# Editing a minibinder against an Algoriphagus metalloproteinase inhibitor

Proline is the signature residue of this site on the tissue inhibitor of metalloproteinase from Algoriphagus. Four in a row form a stiff stretch of loop, with nonpolar rings and exposed backbone carbonyls. Every structure and outcome described here came from prediction, with nothing measured.

Target sequence: MNFILVFLLVTELYSEKLCDCYFQEDLASAQKLNYEESDLIFLGKIVERNDDGSFKFEVLETLKGEEVGFVIGSLTNSCTIFPDENEEFWLVYTNSPNSDEFITMSQCGLSRSFKFPYLLKFTSPPPPRNPSDPTLHLESELEYSKKRIEALEILKSEIEQLRKWKELN

Starting minibinder, 72 residues: MEKFFIWYWGRYPFVAPSDEPESEQVRAQVKDGKLWFELSDGKVYKVPASLVKKDNPDFVEVEAEFVEEVEQ

A model of the two together, with the target as the first chain:
């Protein structure tokens, strides 16, 4: 058996998997579970984005876990999030970093930016914008706006709940 | 080749069948420069990610490569 054949067989067995999130019944249950399972929950601001898939948060408010000023995050698998250029402020649910580790943000969890505050497991996309039909285009703009308002209200209420939990613990 | 409407909502791409876009809408995933998606019938497709612009909710029509059909 030559090295080319062995290499091809190993490559087929070592294929990357697409992200597949476990089922959650409802938002309130997901919020409680993510609160309980997270070591660190914070409001943060992205201050670095690097080509190697790493990024840095300035921690503006700690909602659970040890107070820290900055944390380093990184991509590790198909489920981790890398913050986009226009995503500045975030609510983050994550693991506790240590000297040799970084935080991760999972698209299966509740971490999200204020720019894109949607939890896709609990909301569907609005209809896409039709570039050629102005009535359908306007209807889509209305639906995008309604979903954004609802998502921001949920995010605001969630942050208030996390502050209350911090006060009680 | 089957044709689909693809658009972005923020960082996430979405897909619908071009001939019946109201029948379903699914989220695609980006992997290795491609958009991958599975329809409700279990059929899996991929397209080059470069065919669709990020952060653009205007749909575009693309042809997709059939990959496999998974058990429903």

In the starting model, binder W9 lay among target F116, Y118, L120, T123, P125, P126, Y144 and K147. Other binder aromatics lined the proline run, P125 to P128, while binder R11 and K54 paired with acidic target residues.

## R11I and P57I

Together, R11I and P57I were computed to be strongly unfavorable. Binder loop residue R11 had formed salt bridges with target D84 and E87. Binder P57 had rested against target R129 and Y144, sharing a backbone hydrogen bond with R129. The variant yielded no reliable complex. Isoleucine lacks both arginine's charge and proline's constraining ring, so either edit could have been responsible.

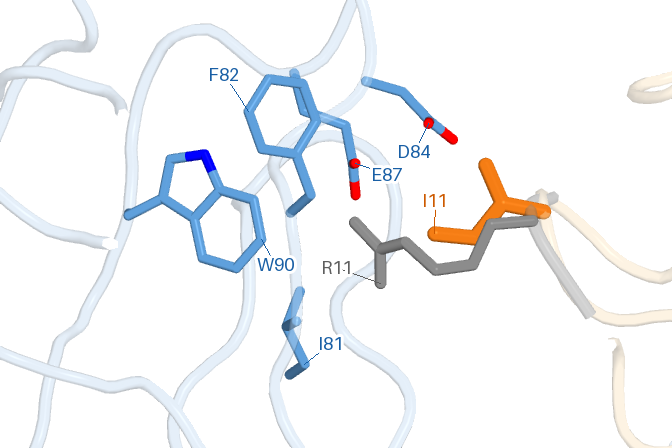
R11I is overlaid on the earlier design's pose near target D84 and E87, with the old side chain gray, the new one orange and target residues blue. Here and below, any dashes link polar atoms that lie close in one sampled model; the text follows the consensus of the predictions, so the two can differ.

## F14N and F59M

The pairing of F14N with F59M came out as unfavorable in the calculation. On the binder's second strand, N14 kept target P125 but lost L120. In the loop, M59 touched target P128 and R129 but gave up N130, P131 and the backbone hydrogen bond to R129. Binder W9 also lost F116 and L120. Reduced nonpolar packing was a plausible cause, though neither edit was isolated.

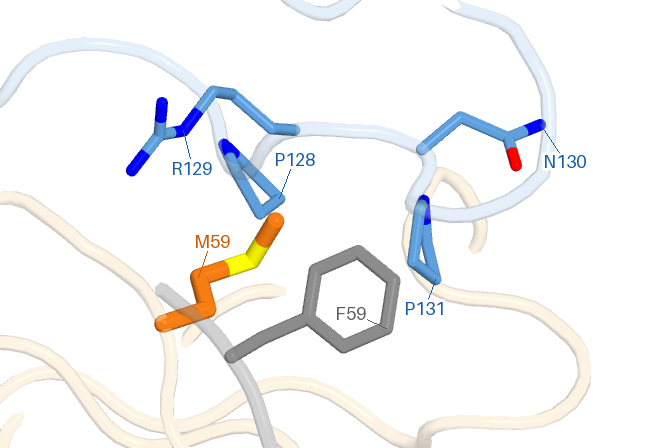
F59M is shown with target P128, R129, N130 and P131.

## Y12M

Y12M was computed to be unfavorable. Binder Y12, on the second strand, had lain against target F116 and L120, whereas methionine reached only L120. A flexible chain probably covered this patch less well than tyrosine did.

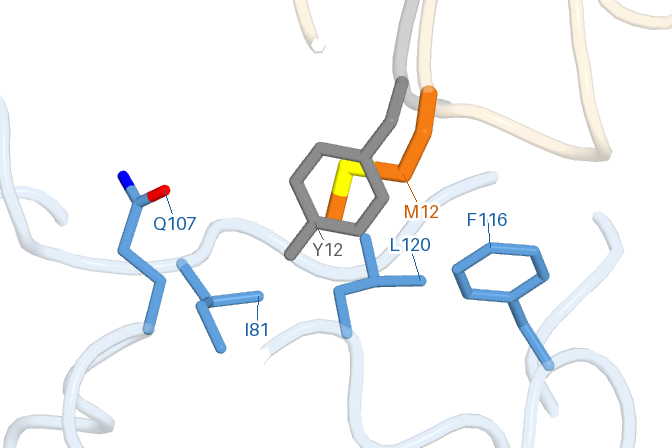
Y12M is shown among target I81, Q107, F116 and L120.

## Y12P

For Y12P, the computed effect was strongly unfavorable. Tyrosine's contacts with target F116 and L120 gave way to a complex that could not be placed with confidence. Proline has little reach and no backbone NH, so it may have both vacated the patch and distorted the strand.

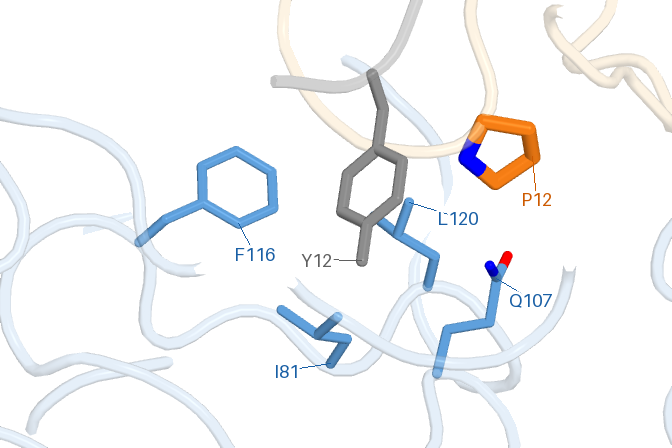
Y12P is superimposed on the earlier design's pose near target F116 and L120.

## W7F and F59D

Combining W7F with F59D was computed to be highly unfavorable. Binder W7, on the first strand, and F59 had both touched target P128, and no dependable pose remained. Shrinking one ring and replacing the other with a charge may have stripped too much cover from the prolines. The starting design remained the best design so far.

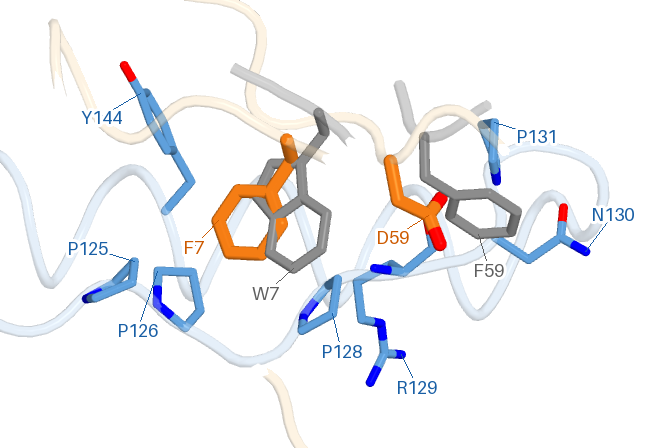
F59D and W7F are shown around target P125, P126, P128 and R129.

## W7Y and F14Y

W7Y and F14Y were jointly computed to be favorable. Binder Y7 retained target P128 and added a hydrogen bond to the backbone of P126. Proline runs offer carbonyl acceptors but no NH donors, which suits a ring bearing a hydroxyl. Binder Y14 kept target P125 while losing L120. Elsewhere, binder K31 formed a salt bridge with target E16, and binder D32 no longer sat near that like charge. The credit could not be divided, and both edits were carried forward in the best design so far.

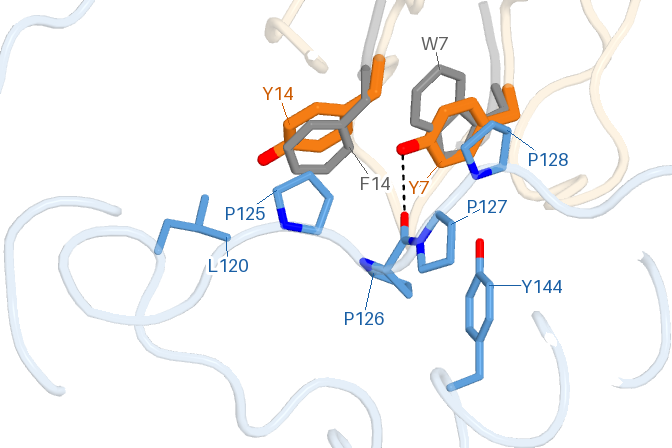
W7Y and F14Y are shown beside target L120 and P125 to P128.

## Y7F and F59Y

The computed result of Y7F with F59Y was unfavorable. Binder F7 touched target P125 and P128 but could not hydrogen-bond to P126. Binder Y59 preserved phenylalanine's contacts and added a hydrogen bond to target N130. This hinted that a hydroxyl was worth more at position 7, although other contacts shifted too, including the loss of the salt bridge to target E16.

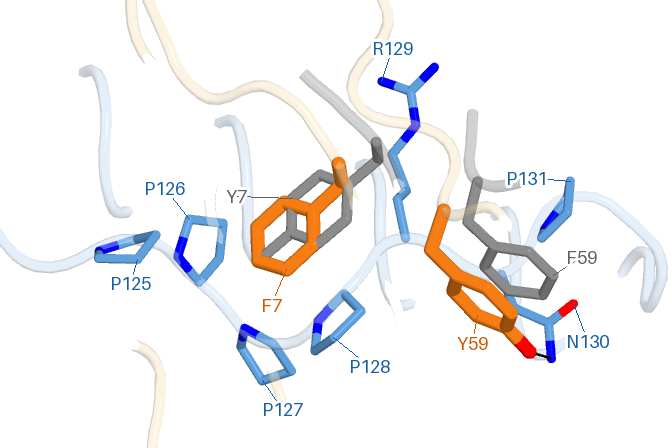
F59Y and Y7F are shown along target P125 to P131.

## Y12F

Y12F, which removed only a hydroxyl, was computed to be unfavorable. Binder Y12 had touched target Q107, F116 and L120, and phenylalanine kept all but F116. Binder P57 also lost its backbone hydrogen bond to target R129. The hydroxyl had no identified hydrogen-bond partner on the target, so it may have helped by positioning the ring.

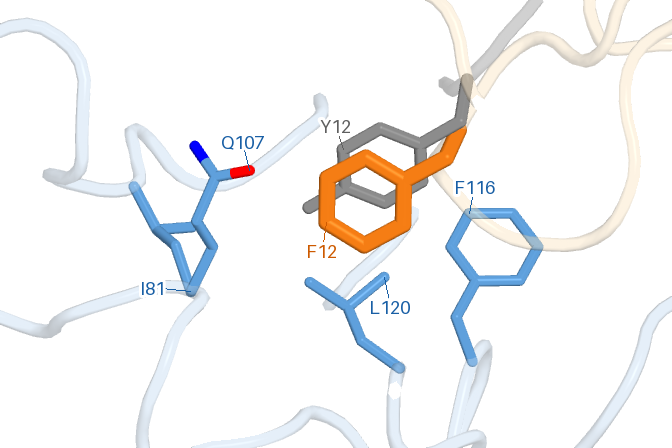
Y12F is shown near target Q107, F116 and L120.

## Y7H and Y8F

Y7H plus Y8F was computed to be markedly unfavorable. Binder Y7 had engaged target P126 and P128, while its strand neighbor Y8 only grazed target Y144. The variant had no trustworthy pose. Histidine might have been too short to bond as tyrosine did, but an effect of Y8F could not be excluded.

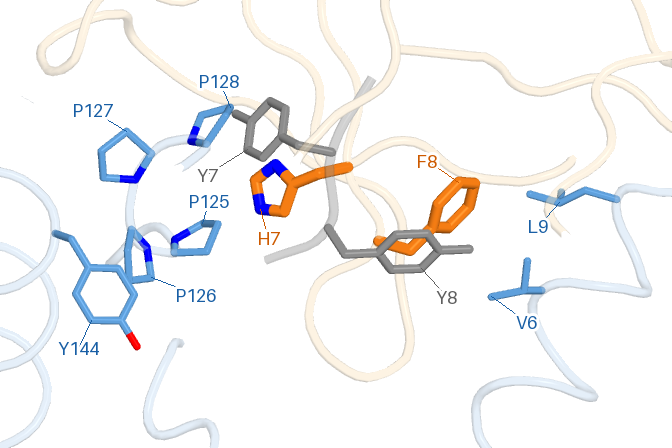
Y7H and Y8F are shown with target P125 to P128 and Y144.

## Y14L and D58E

Making Y14L and D58E together gave an unfavorable computed outcome. Binder L14 still touched target P125. Binder loop residue D58 had formed a salt bridge with target R129 and touched P131, whereas the longer glutamate lay against H137 instead. The backbone bond from binder P57 to R129 also vanished. Keeping the charge had not kept the pairing, which may explain part of the decline.

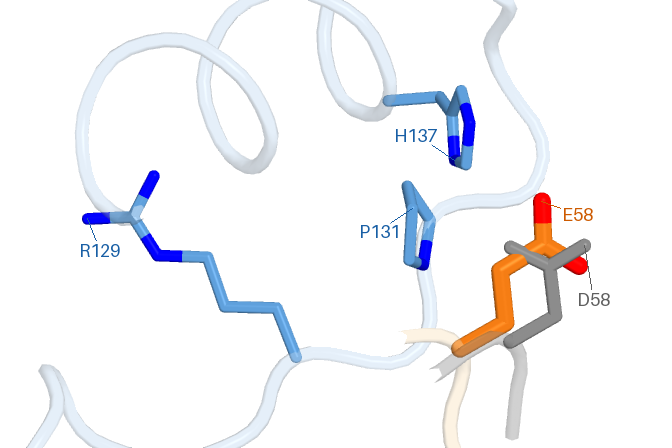
D58E is shown with target R129, P131 and H137.

## R11M and A16L

R11M with A16L was computed to be severely unfavorable. Binder R11 had paired with target D84, and binder A16, on the second strand, had only brushed target P128. No convincing complex emerged. Leucine may have crowded the prolines, but this second failure with an uncharged residue 11 was also consistent with a need for positive charge there.

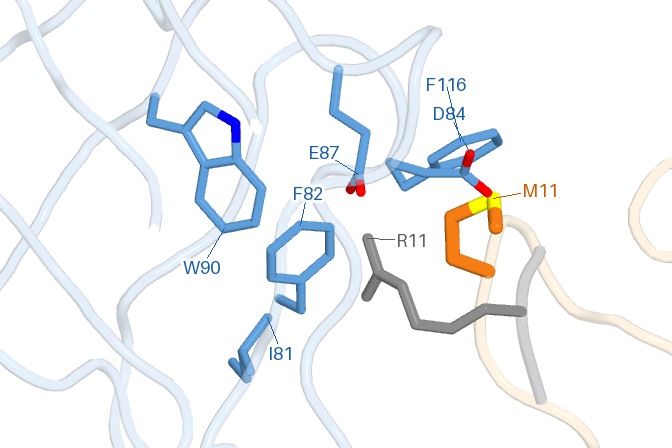
R11M is shown near target F82, D84 and E87.

## Y12K and P57I

The calculation found Y12K with P57I strongly unfavorable. The contacts of binder Y12 with target Q107, F116 and L120, and of binder P57 with R129 and Y144, had no credible pose to replace them. Lysine brought charge to a largely nonpolar patch, but P57I had already appeared in another failed pair, leaving the cause open.

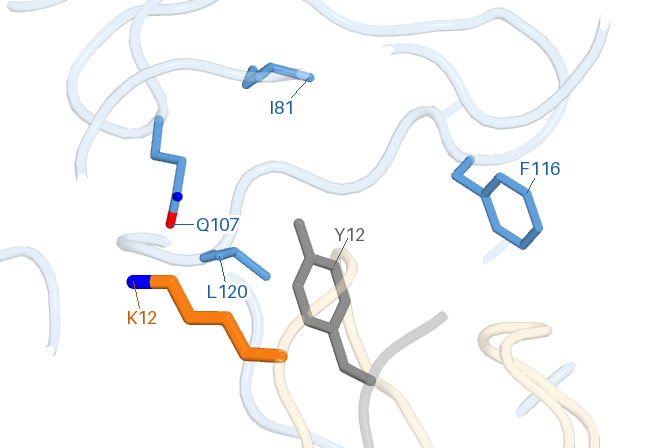
Y12K is shown among target I81, Q107, F116 and L120.

## Q29W

On its own, Q29W was computed to be strongly unfavorable. Binder Q29, on the third strand, had rested against target L18, and in the starting model had hydrogen-bonded to the backbone of C19. With tryptophan, the binder could not be reliably placed, suggesting too little room for an indole.

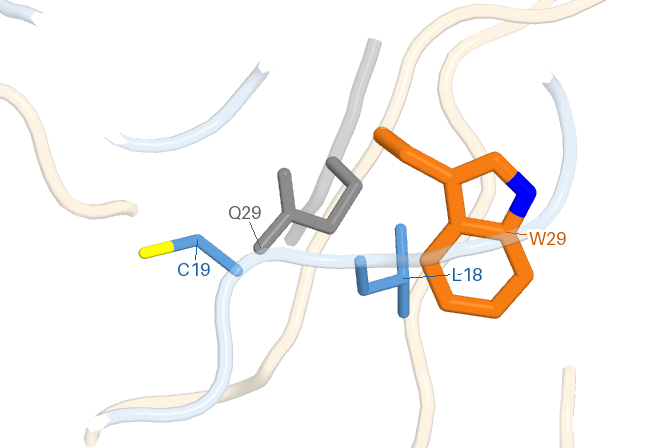
Q29W is laid over the earlier design's pose beside target L18 and C19.

## F59P

F59P was computed to be favorable. Binder P59 kept target P128 and R129 but surrendered N130, P131 and the backbone hydrogen bond to R129. Meanwhile, binder F5 gained target P128, Y7 gained P127 and W9 gained K147, although W9 and Y12 lost F116. These exchanges did not clearly explain the improvement. Proline may have stiffened the loop in a shape suited to the target. The edit joined W7Y and F14Y in the best design so far.

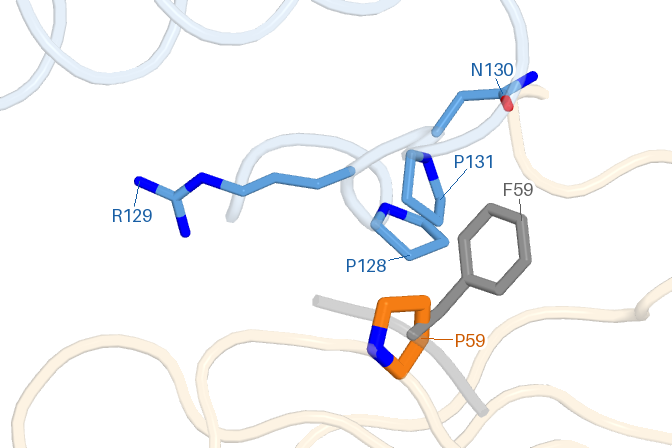
F59P is shown against target P128, R129, N130 and P131.

## P59N

The computed effect of P59N was unfavorable. Binder N59 touched target P128 and hydrogen-bonded to the backbone of R129, but no longer packed against that residue. The new bond apparently did not make up for proline's rigidity and nonpolar surface, so P59 was retained.

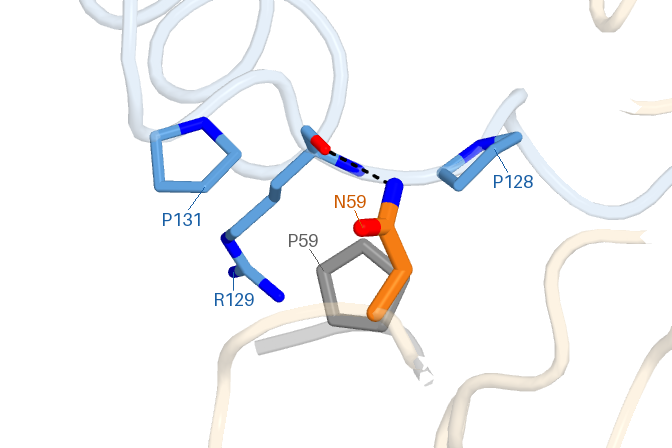
P59N is shown near target P128, R129 and P131.

## The final design

The best design overall carried W7Y, F14Y and F59P. It was computed to be far more favorable than the start, with a confidently predicted interface.

Final sequence: MEKFFIYYWGRYPYVAPSDEPESEQVRAQVKDGKLWFELSDGKVYKVPASLVKKDNPDPVEVEAEFVEEVEQ

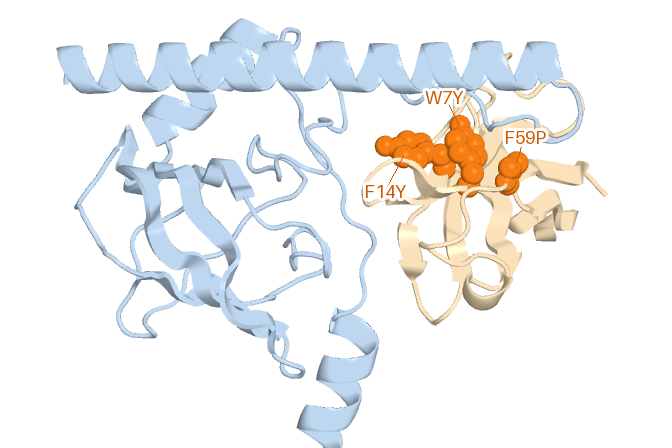
The whole final complex is shown with the target pale blue, the binder pale orange and the side chains that differ from the start as orange spheres.

## What this target wants

The predictions favored rings along the target's proline run: binder Y7 with its hydrogen bond to the P126 backbone, Y14 against P125, and P59 against P128 and R129. Binder W9, never edited, spanned the prolines and target Y118, Y144 and K147. At binder position 12, beside target Q107 and L120, tyrosine outperformed every replacement tried.

Around that core, the models favored keeping a positive R11 facing target D84 and E87, and a slender, polar Q29 beside L18 and C19. Binder K54 and R27, both untested, supplied a salt bridge to D84 and a hydrogen bond to Q107.

The predictions argued against bulk at binder position 29 and against exchanging P59 for asparagine. Removing the charge at 11, the hydroxyl at 7 or the proline at 57, or lengthening D58, also looked risky, though that evidence came only from paired edits.